Researcher: The surface this nanobody covers on its target, the signal recognition particle 19 kDa protein from Thermoprotei, takes in a helix, neighbouring strands and a loop. Numbering runs sequentially along each chain, not by an antibody scheme.

The target sequence is: MSRDYKGKKIVIYPQYIDSSIPRSRGRRIPRNIAIPKPRIEEIIEAAEELGLNPKYEESAYPKHWWIKGRIVVDKVGSKLNTLKLIAQKIKDLRK

The starting binder is: QVQLVESGGGLVQPGGSLRLSCAASGFTFSDYMMTWVRQAPGKGPEWIAVIYGRIVLYRTDSTKGRFTISRDNAKNTLYLQMTSLKPEDTALYYCAKLDTDGGLFYIDYRGPGTQVTVSS

Modelled complex:
């Protein structure tokens, strides 16, 4: 639930832009715009190059030898537009 | 094989400063997220900060403004600059290489740690 980022930022998960999975499994952009099996590092790098200020936001419990959280980026236009931009940048970086 | 070796710990007075270093080898350092994690006696681990490339992705509130994570890819070295040290900062400080799965960050490898003791 990403309620805290109205109008300024979005949460992005790898599945949102993953062409190897169907929309029912979490893809949020058209398959032909998505990229196969994006890595979280690629999303961070793409967002940084686009000037979207990627940040990791931990969920609640940093008391373990593992940590759960999410990547938050600045929004450009709509959430959908931002996801498409990041997916395209990853495609460019893979070249 | 992956190797992480921390250094720069020691005994320091309250208000003092230390710079921790972590020499990395056995993997392509620049490709991975890195972290500093500390553990005081009788407490669970506390993640201090996470960095990818030059991008600081996470900082814990308890050390924000006093500790700065950074790295030098040319030297395969991770740093933690610590200032305004308090007795509560006394802990074993570990450098760790991260991996990810499904939105979780895991410690893939960690070093043996370097002791920081803040005492009068």
């Amino acid at each position: 639930m990403s309620r805290d980022y109205k109008g300024k930022k979005i949460v992005i998960y790898p599945q949102y832009i993953d062409s190897s999975i169907p929309r029912s499994r979490g893809r949020r952009i058209p398959r032909n715009i998505a990229i196969p099996k994006p890595r979280i590092e690629e999303i961070i790098e793409a967002a940084e190059e686009l000037g979207l200020n990627p940040k990791y936001e931990e969920s609640a419990y940093p008391k373990h030898w593992w940590i759960k959280g999410r990547i938050v980026v600045d929004k450009v236009g709509s959430k959908l537009n931002t996801l498409k931009l990041i997916a395209q940048k990853i495609k460019d970086l893979r070249k | 094989q992956v190797q992480l070796v921390e250094s720069g710990g020691g005994l320091v007075q309250p208000g003092g400063s230390l710079r921790l270093s972590c020499a990395a080898s056995g993997f392509t350092f620049s490709d991975y997220m890195m972290t500093w994690v500390r553990q005081a006696p009788g407490k669970g681990p506390e993640w201090i900060a996470v960095i990818y490339g030059r991008i600081v992705l996470y900082r814990t509130d308890s050390t924000k403004g006093r500790f700065t994570i950074s790295r030098d890819n040319a030297k395969n070295t991770l740093y933690l600059q610590m200032t305004s040290l308090k007795p509560e900062d006394t802990a074993l400080y570990y450098c760790a290489k991260l991996d990810t799965d499904g939105g979780l960050f895991y410690i893939d490898y960690r070093g043996p740690g370097t002791q920081v003791t803040v005492s009068s």

Modeller: Every outcome here is a prediction, drawn from complexes that are themselves computed rather than measured. At the start, the binder's CDR2 lies against the target helix bearing E41, I44 and E48 and the strand bearing Y56. CDR3 reaches target I40, Y56, I67 and K68, while framework residues surround target W65. Each step alters the best design so far, the template.

Researcher: Does the variant with I55→K in CDR2 and F105→Y in CDR3 bind less well than the starting template?

Modeller: Yes, it is predicted to bind less well. In the template, binder I55 rests against target E48, while binder F105 meets target Y56 and makes a backbone hydrogen bond with target I67. Lysine might seem a good partner for glutamate, but the variant has no reliable placement, and the effects of the new charge and the new hydroxyl cannot be separated.

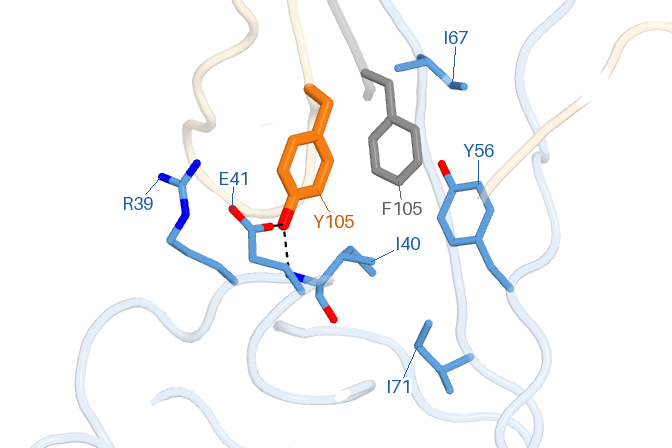
F105→Y is shown near target I40, Y56, I67 and I71, with the old side chain gray, the new one orange and target residues blue. Each close-up shows one of several predicted models, with close polar atoms joined by dashes; the text goes by what most predictions agree on, which may be fewer bonds.

Researcher: Does L104→D in CDR3 weaken binding?

Modeller: Yes, in the prediction it does. Binder L104 lies against target K68, and the aspartate version cannot be positioned with confidence. Lysine has a long hydrocarbon stem, so a nonpolar neighbour may suit it better here than an opposite charge.

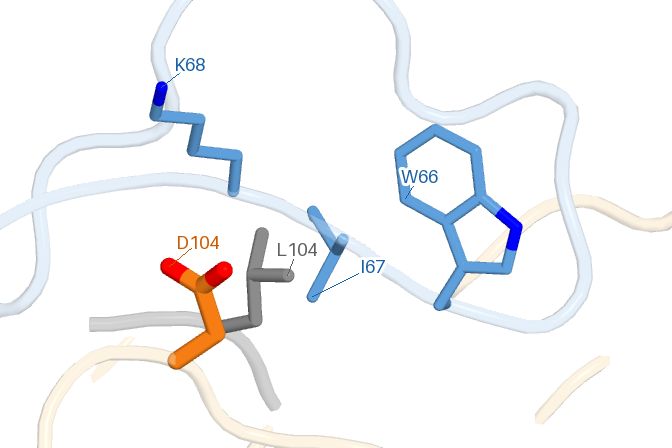
L104→D is overlaid on the template pose beside target W66, I67 and K68.

Researcher: Is R54→H in CDR2, together with F105→L, favourable for binding?

Modeller: Yes, predicted binding is far better, and this becomes the template. Neither residue at binder position 54 holds a steady contact. Binder L105 keeps target Y56, adds G69, R70 and I71, and moves its backbone hydrogen bond from target I67 to G69. Leucine may fit against this strand better than a rigid ring, although the paired changes prevent crediting either alone. Elsewhere, binder Q39 gains a hydrogen bond to target W65, while those to target H64 and E58 disappear.

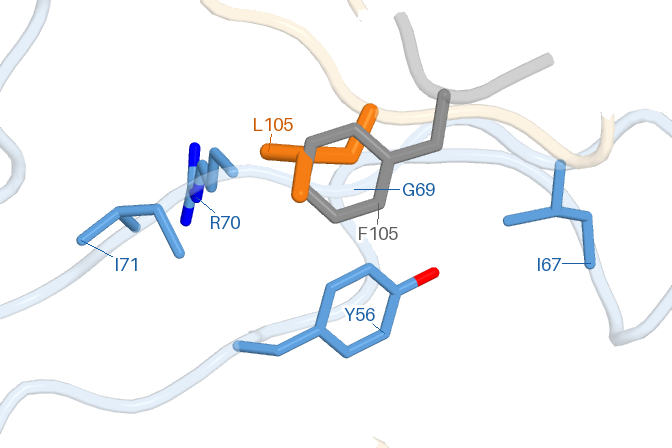
F105→L is shown with target Y56, I67, G69, R70 and I71.

Researcher: Imagine a binder differing from this template only by T100→P in CDR3. How does its affinity compare?

Modeller: Its expected affinity is far lower. Binder T100 sits against target I40, and no dependable pose emerges with proline. Proline restricts the backbone and removes its amide hydrogen, which could distort CDR3.

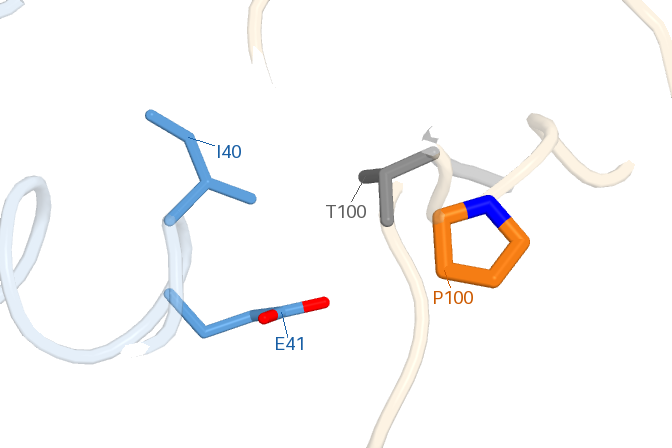
T100→P is overlaid on the template pose near target I40 and E41.

Researcher: Would the L105→T variant bind more weakly than the template, or more strongly?

Modeller: Far more weakly, by prediction. Binder L105 nestles against target Y56 and the strand from G69 to I71, whereas the threonine variant's placement is uncertain. A shorter, polar side chain probably covers that patch poorly.

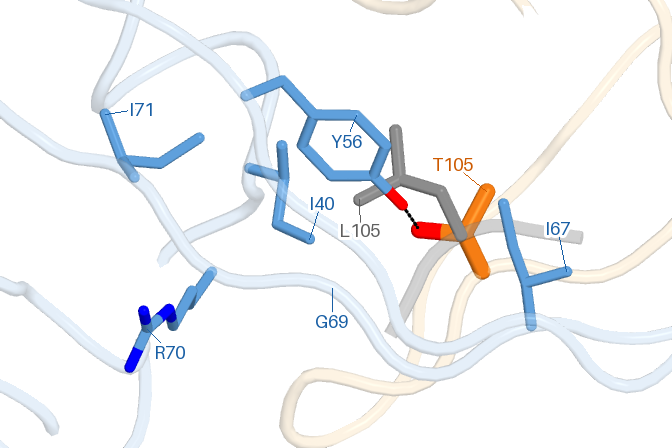
L105→T is shown among target I40, Y56, G69, R70 and I71.

Researcher: Does the binder do better with L105→V?

Modeller: No, computed binding is far worse, again without a trustworthy pose. Valine is nonpolar, so threonine's hydroxyl is unlikely to be the whole problem. Both are shorter than leucine and branch next to the backbone, suggesting that reach and shape matter beside target Y56 and I71.

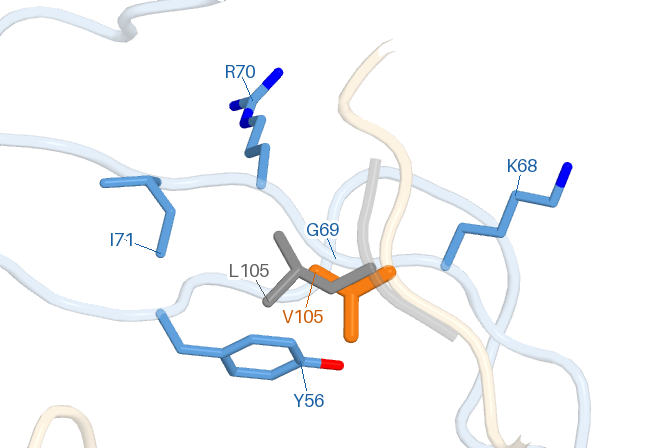
L105→V is overlaid on the template pose beside target Y56, G69, R70 and I71.

Researcher: Does the variant with L57→E in CDR2 bind less well than the template?

Modeller: Yes, far less well in the prediction. Binder L57 contacts target I44, P54, K55 and Y56, where helix meets strand, and pairs its backbone with that of Y56. The glutamate variant cannot be placed reliably, but burying a charge there would probably be costly.

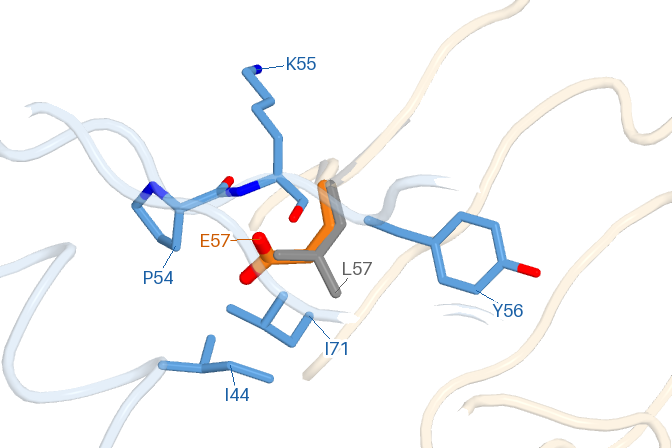
L57→E is overlaid on the template pose among target I44, P54, K55 and Y56.

Researcher: Do D31→K in CDR1 and G103→P in CDR3 together weaken binding?

Modeller: Yes, modelled binding falls sharply, and the pose is unresolved. In the template, binder D31 only grazes target E41, and binder G103 brushes target Y13, P14, I40, G69 and R70. Proline may forbid a bend that glycine allows, but the charge reversal could also contribute.

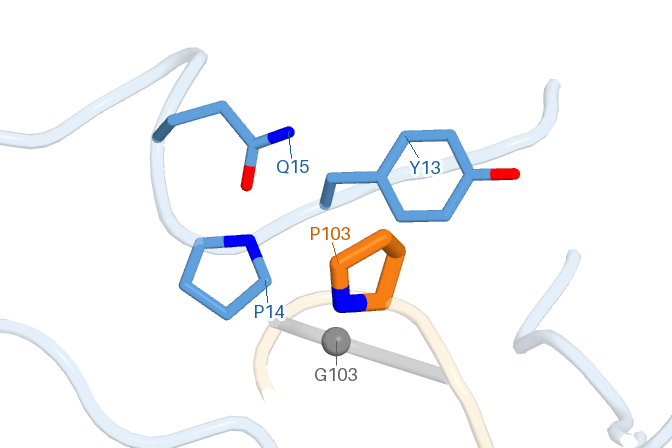
G103→P is overlaid on the template pose near target Y13, P14 and Q15.

Researcher: Is I55→V a favourable change?

Modeller: No, it is predicted to be unfavourable. Valine still touches target E48, but the pose shifts. Binder M33 trades target I44 for I40, binder W47 moves from target Y56 to W65 and W66, and binder Q39 loses its hydrogen bond to target W65. Isoleucine's extra carbon may help seat CDR2 on the helix.

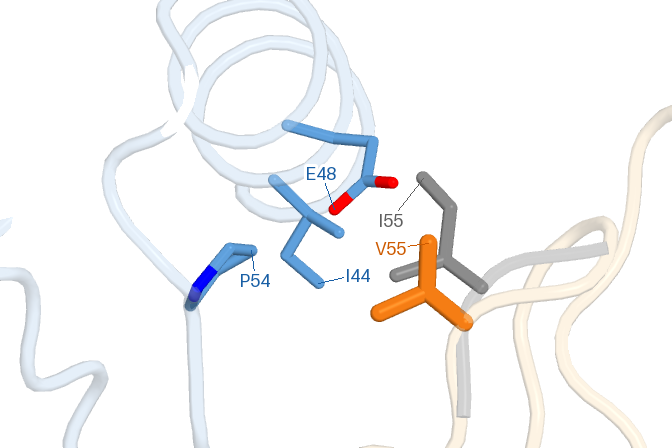
I55→V is shown with target I44, E48 and P54.

Researcher: Suppose the only change is M33→L in CDR1. How does affinity compare?

Modeller: Predicted affinity is higher, and the change joins the template. Binder M33 touches target I44, and leucine keeps that contact while adding E41. Its branched, less flexible side chain may fit the helix more snugly. The gain comes even though binder T100 loses target I40 and binder L105 loses its packing against target G69 and R70.

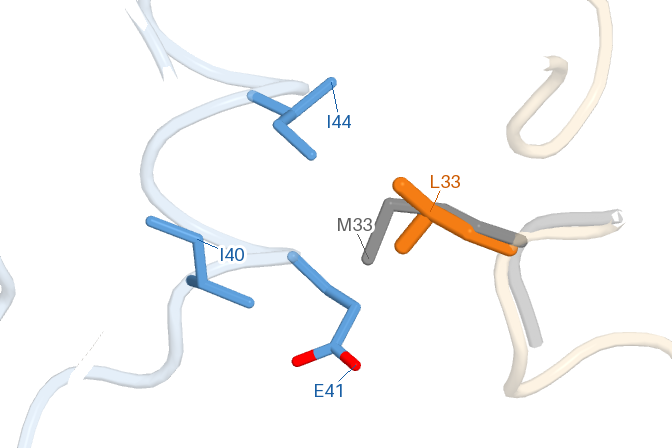
M33→L is shown with target I40, E41 and I44.

Researcher: Would L98→P in CDR3 make binding weaker or stronger?

Modeller: Weaker, according to the prediction. Binder L98 just skims target Y56, and proline makes no lasting contact. The binder shifts, gaining hydrogen bonds to target R39 and H64, but its L33 and I55 leave target I44 and its V50 leaves target Y56. L98 may therefore matter mainly by supporting the loop's shape.

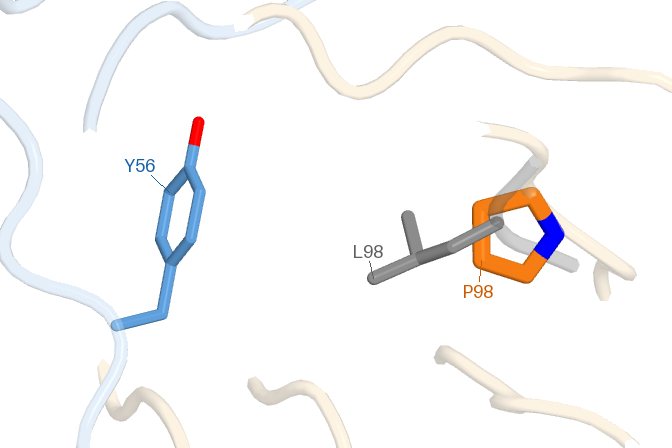
L98→P is shown beside target Y56.

Researcher: Does the binder do better with L57→D plus D101→A in CDR3?

Modeller: No, predicted binding is far worse, with no convincing pose. Aspartate puts a charge where binder L57 meets target I44 and Y56, while alanine cannot keep binder D101's salt bridge to target K68. Either could hurt, and this step does not separate them.

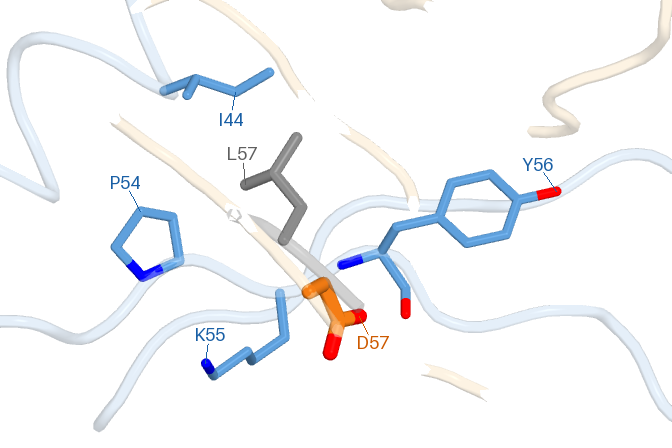
L57→D is overlaid on the template pose among target I44, P54, K55 and Y56.

Researcher: Does the L57→I variant bind less well than the template?

Modeller: Yes, it is expected to bind less well. Isoleucine retains target I44, K55 and Y56, including the backbone hydrogen bond, but loses P54. As the pose shifts, binder W47 gains target H64, W66 and I67, while binder L33 and Y52 lose target I44 and E45 respectively. The site seems to prefer leucine's shape as well as its nonpolar character.

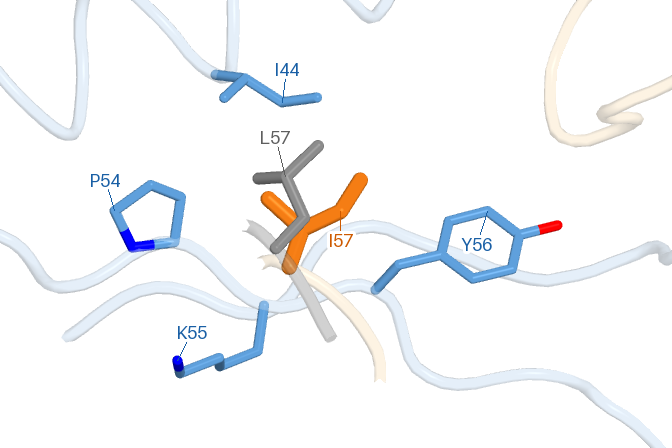
L57→I is shown with target I44, P54, K55 and Y56.

Researcher: Does V50→L in CDR2 weaken binding?

Modeller: Yes, computed binding is weaker. Both side chains touch target Y56, but with leucine the binder moves, and its L57 no longer packs against that tyrosine. Binder L33 again loses target I44, and binder Y52 loses target E45. The extra bulk may displace its neighbours.

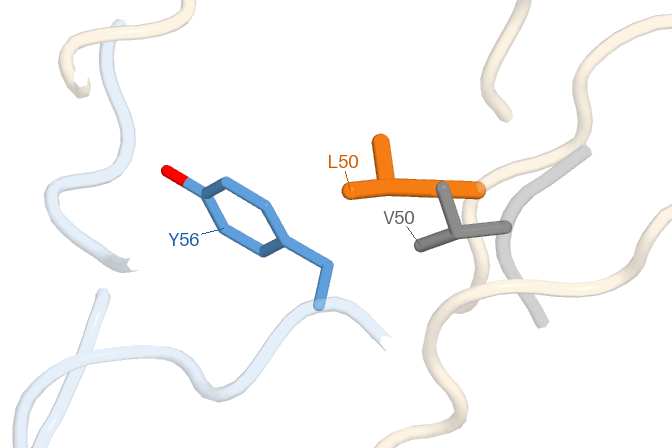
V50→L is shown beside target Y56.

Researcher: Is G102→N in CDR3 a favourable change?

Modeller: Yes, it is predicted to be favourable, and the template takes it on. Asparagine, like glycine, makes only glancing contact with target Y13 and Q15, so the contacts do not explain the gain.

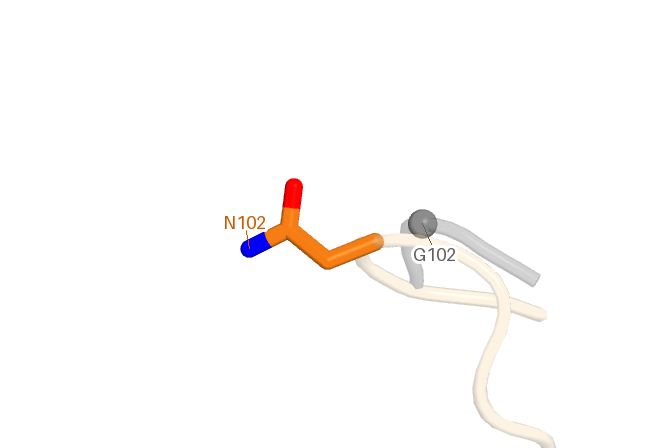
G102→N is shown with no target residue close enough to be drawn.

Researcher: Imagine changing only Y52→N in CDR2. What happens to affinity?

Modeller: Modelled affinity is far lower. Binder Y52 lies against target E41 and E45 and hydrogen-bonds to E45, while the variant has no clear placement. Asparagine can form hydrogen bonds too, but probably lacks the reach and broad ring needed to cover this helix.

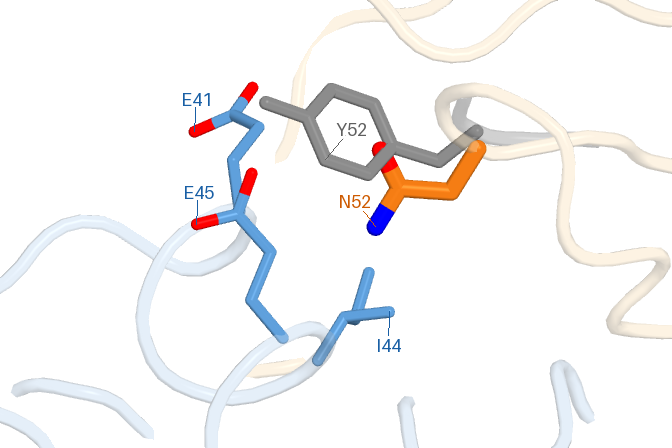
Y52→N is overlaid on the template pose beside target E41, I44 and E45.

Researcher: Would D31→S with Y32→S, both in CDR1, bind more weakly or more strongly?

Modeller: Far more weakly, the prediction says. Both original residues lightly touch target E41, and neither serine keeps a steady contact. The binder shifts: its W47 gains target H64 and W66, but its L33 leaves target I44, its V50 leaves target Y56, and its D101 loses the salt bridge to target K68. One or both original residues may help position the loops.

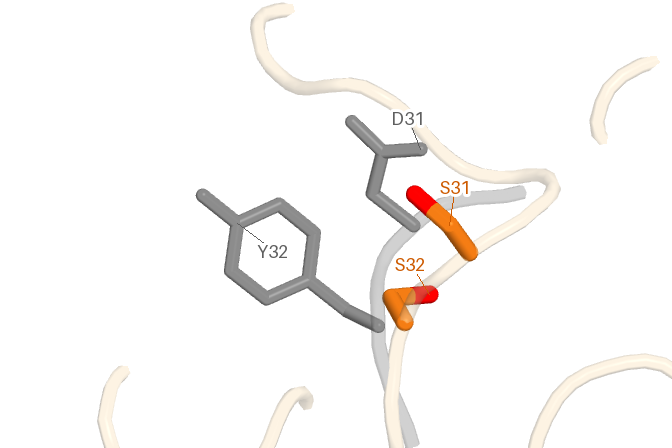
D31→S and Y32→S are shown with the old binder overlaid on the new pose and no target residue close enough to be drawn.

Researcher: Which design ranks best overall?

Modeller: The one carrying M33→L, R54→H, G102→N and F105→L. It is predicted to bind far better than the start, with a confidently modelled interface.

Its sequence is: QVQLVESGGGLVQPGGSLRLSCAASGFTFSDYLMTWVRQAPGKGPEWIAVIYGHIVLYRTDSTKGRFTISRDNAKNTLYLQMTSLKPEDTALYYCAKLDTDNGLLYIDYRGPGTQVTVSS

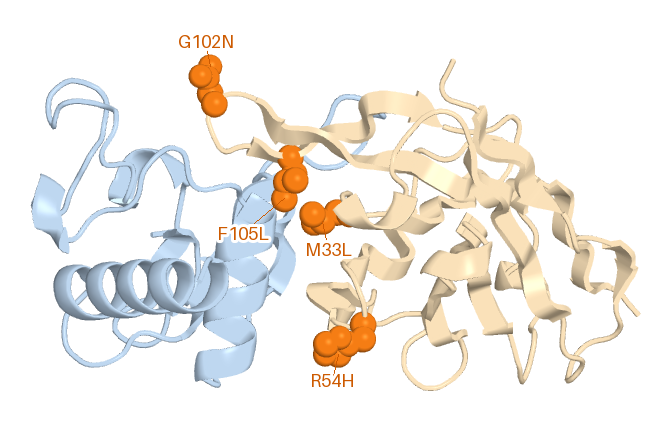
The whole final complex shows the target in pale blue and the binder in pale orange, with side chains that differ from the start as orange spheres.

Researcher: What does this target want from a binder?

Modeller: The predictions favour closely fitted nonpolar side chains around target I44, Y56 and I71: leucine at binder positions 33, 57 and 105, isoleucine at 55 and valine at 50. Backbone hydrogen bonds join binder L57 to target Y56 and binder L105 to target G69. Around that core, they favour tyrosine at binder 52 for target E41 and E45, and leucine at binder 104 beside target K68, which also pairs with binder D101. Framework V37, Q39, P45, Y94 and R110, with CDR3's I107, enclose target W65, though no step tests them.

The predictions argue against acidic residues at binder 57 or 104, short side chains at 52 or 105, proline at 98 or 100, and serines at 31 and 32 together. Even conservative changes at binder 50, 55 and 57 shift the pose and lower predicted binding, so shape appears to matter here alongside hydrophobicity.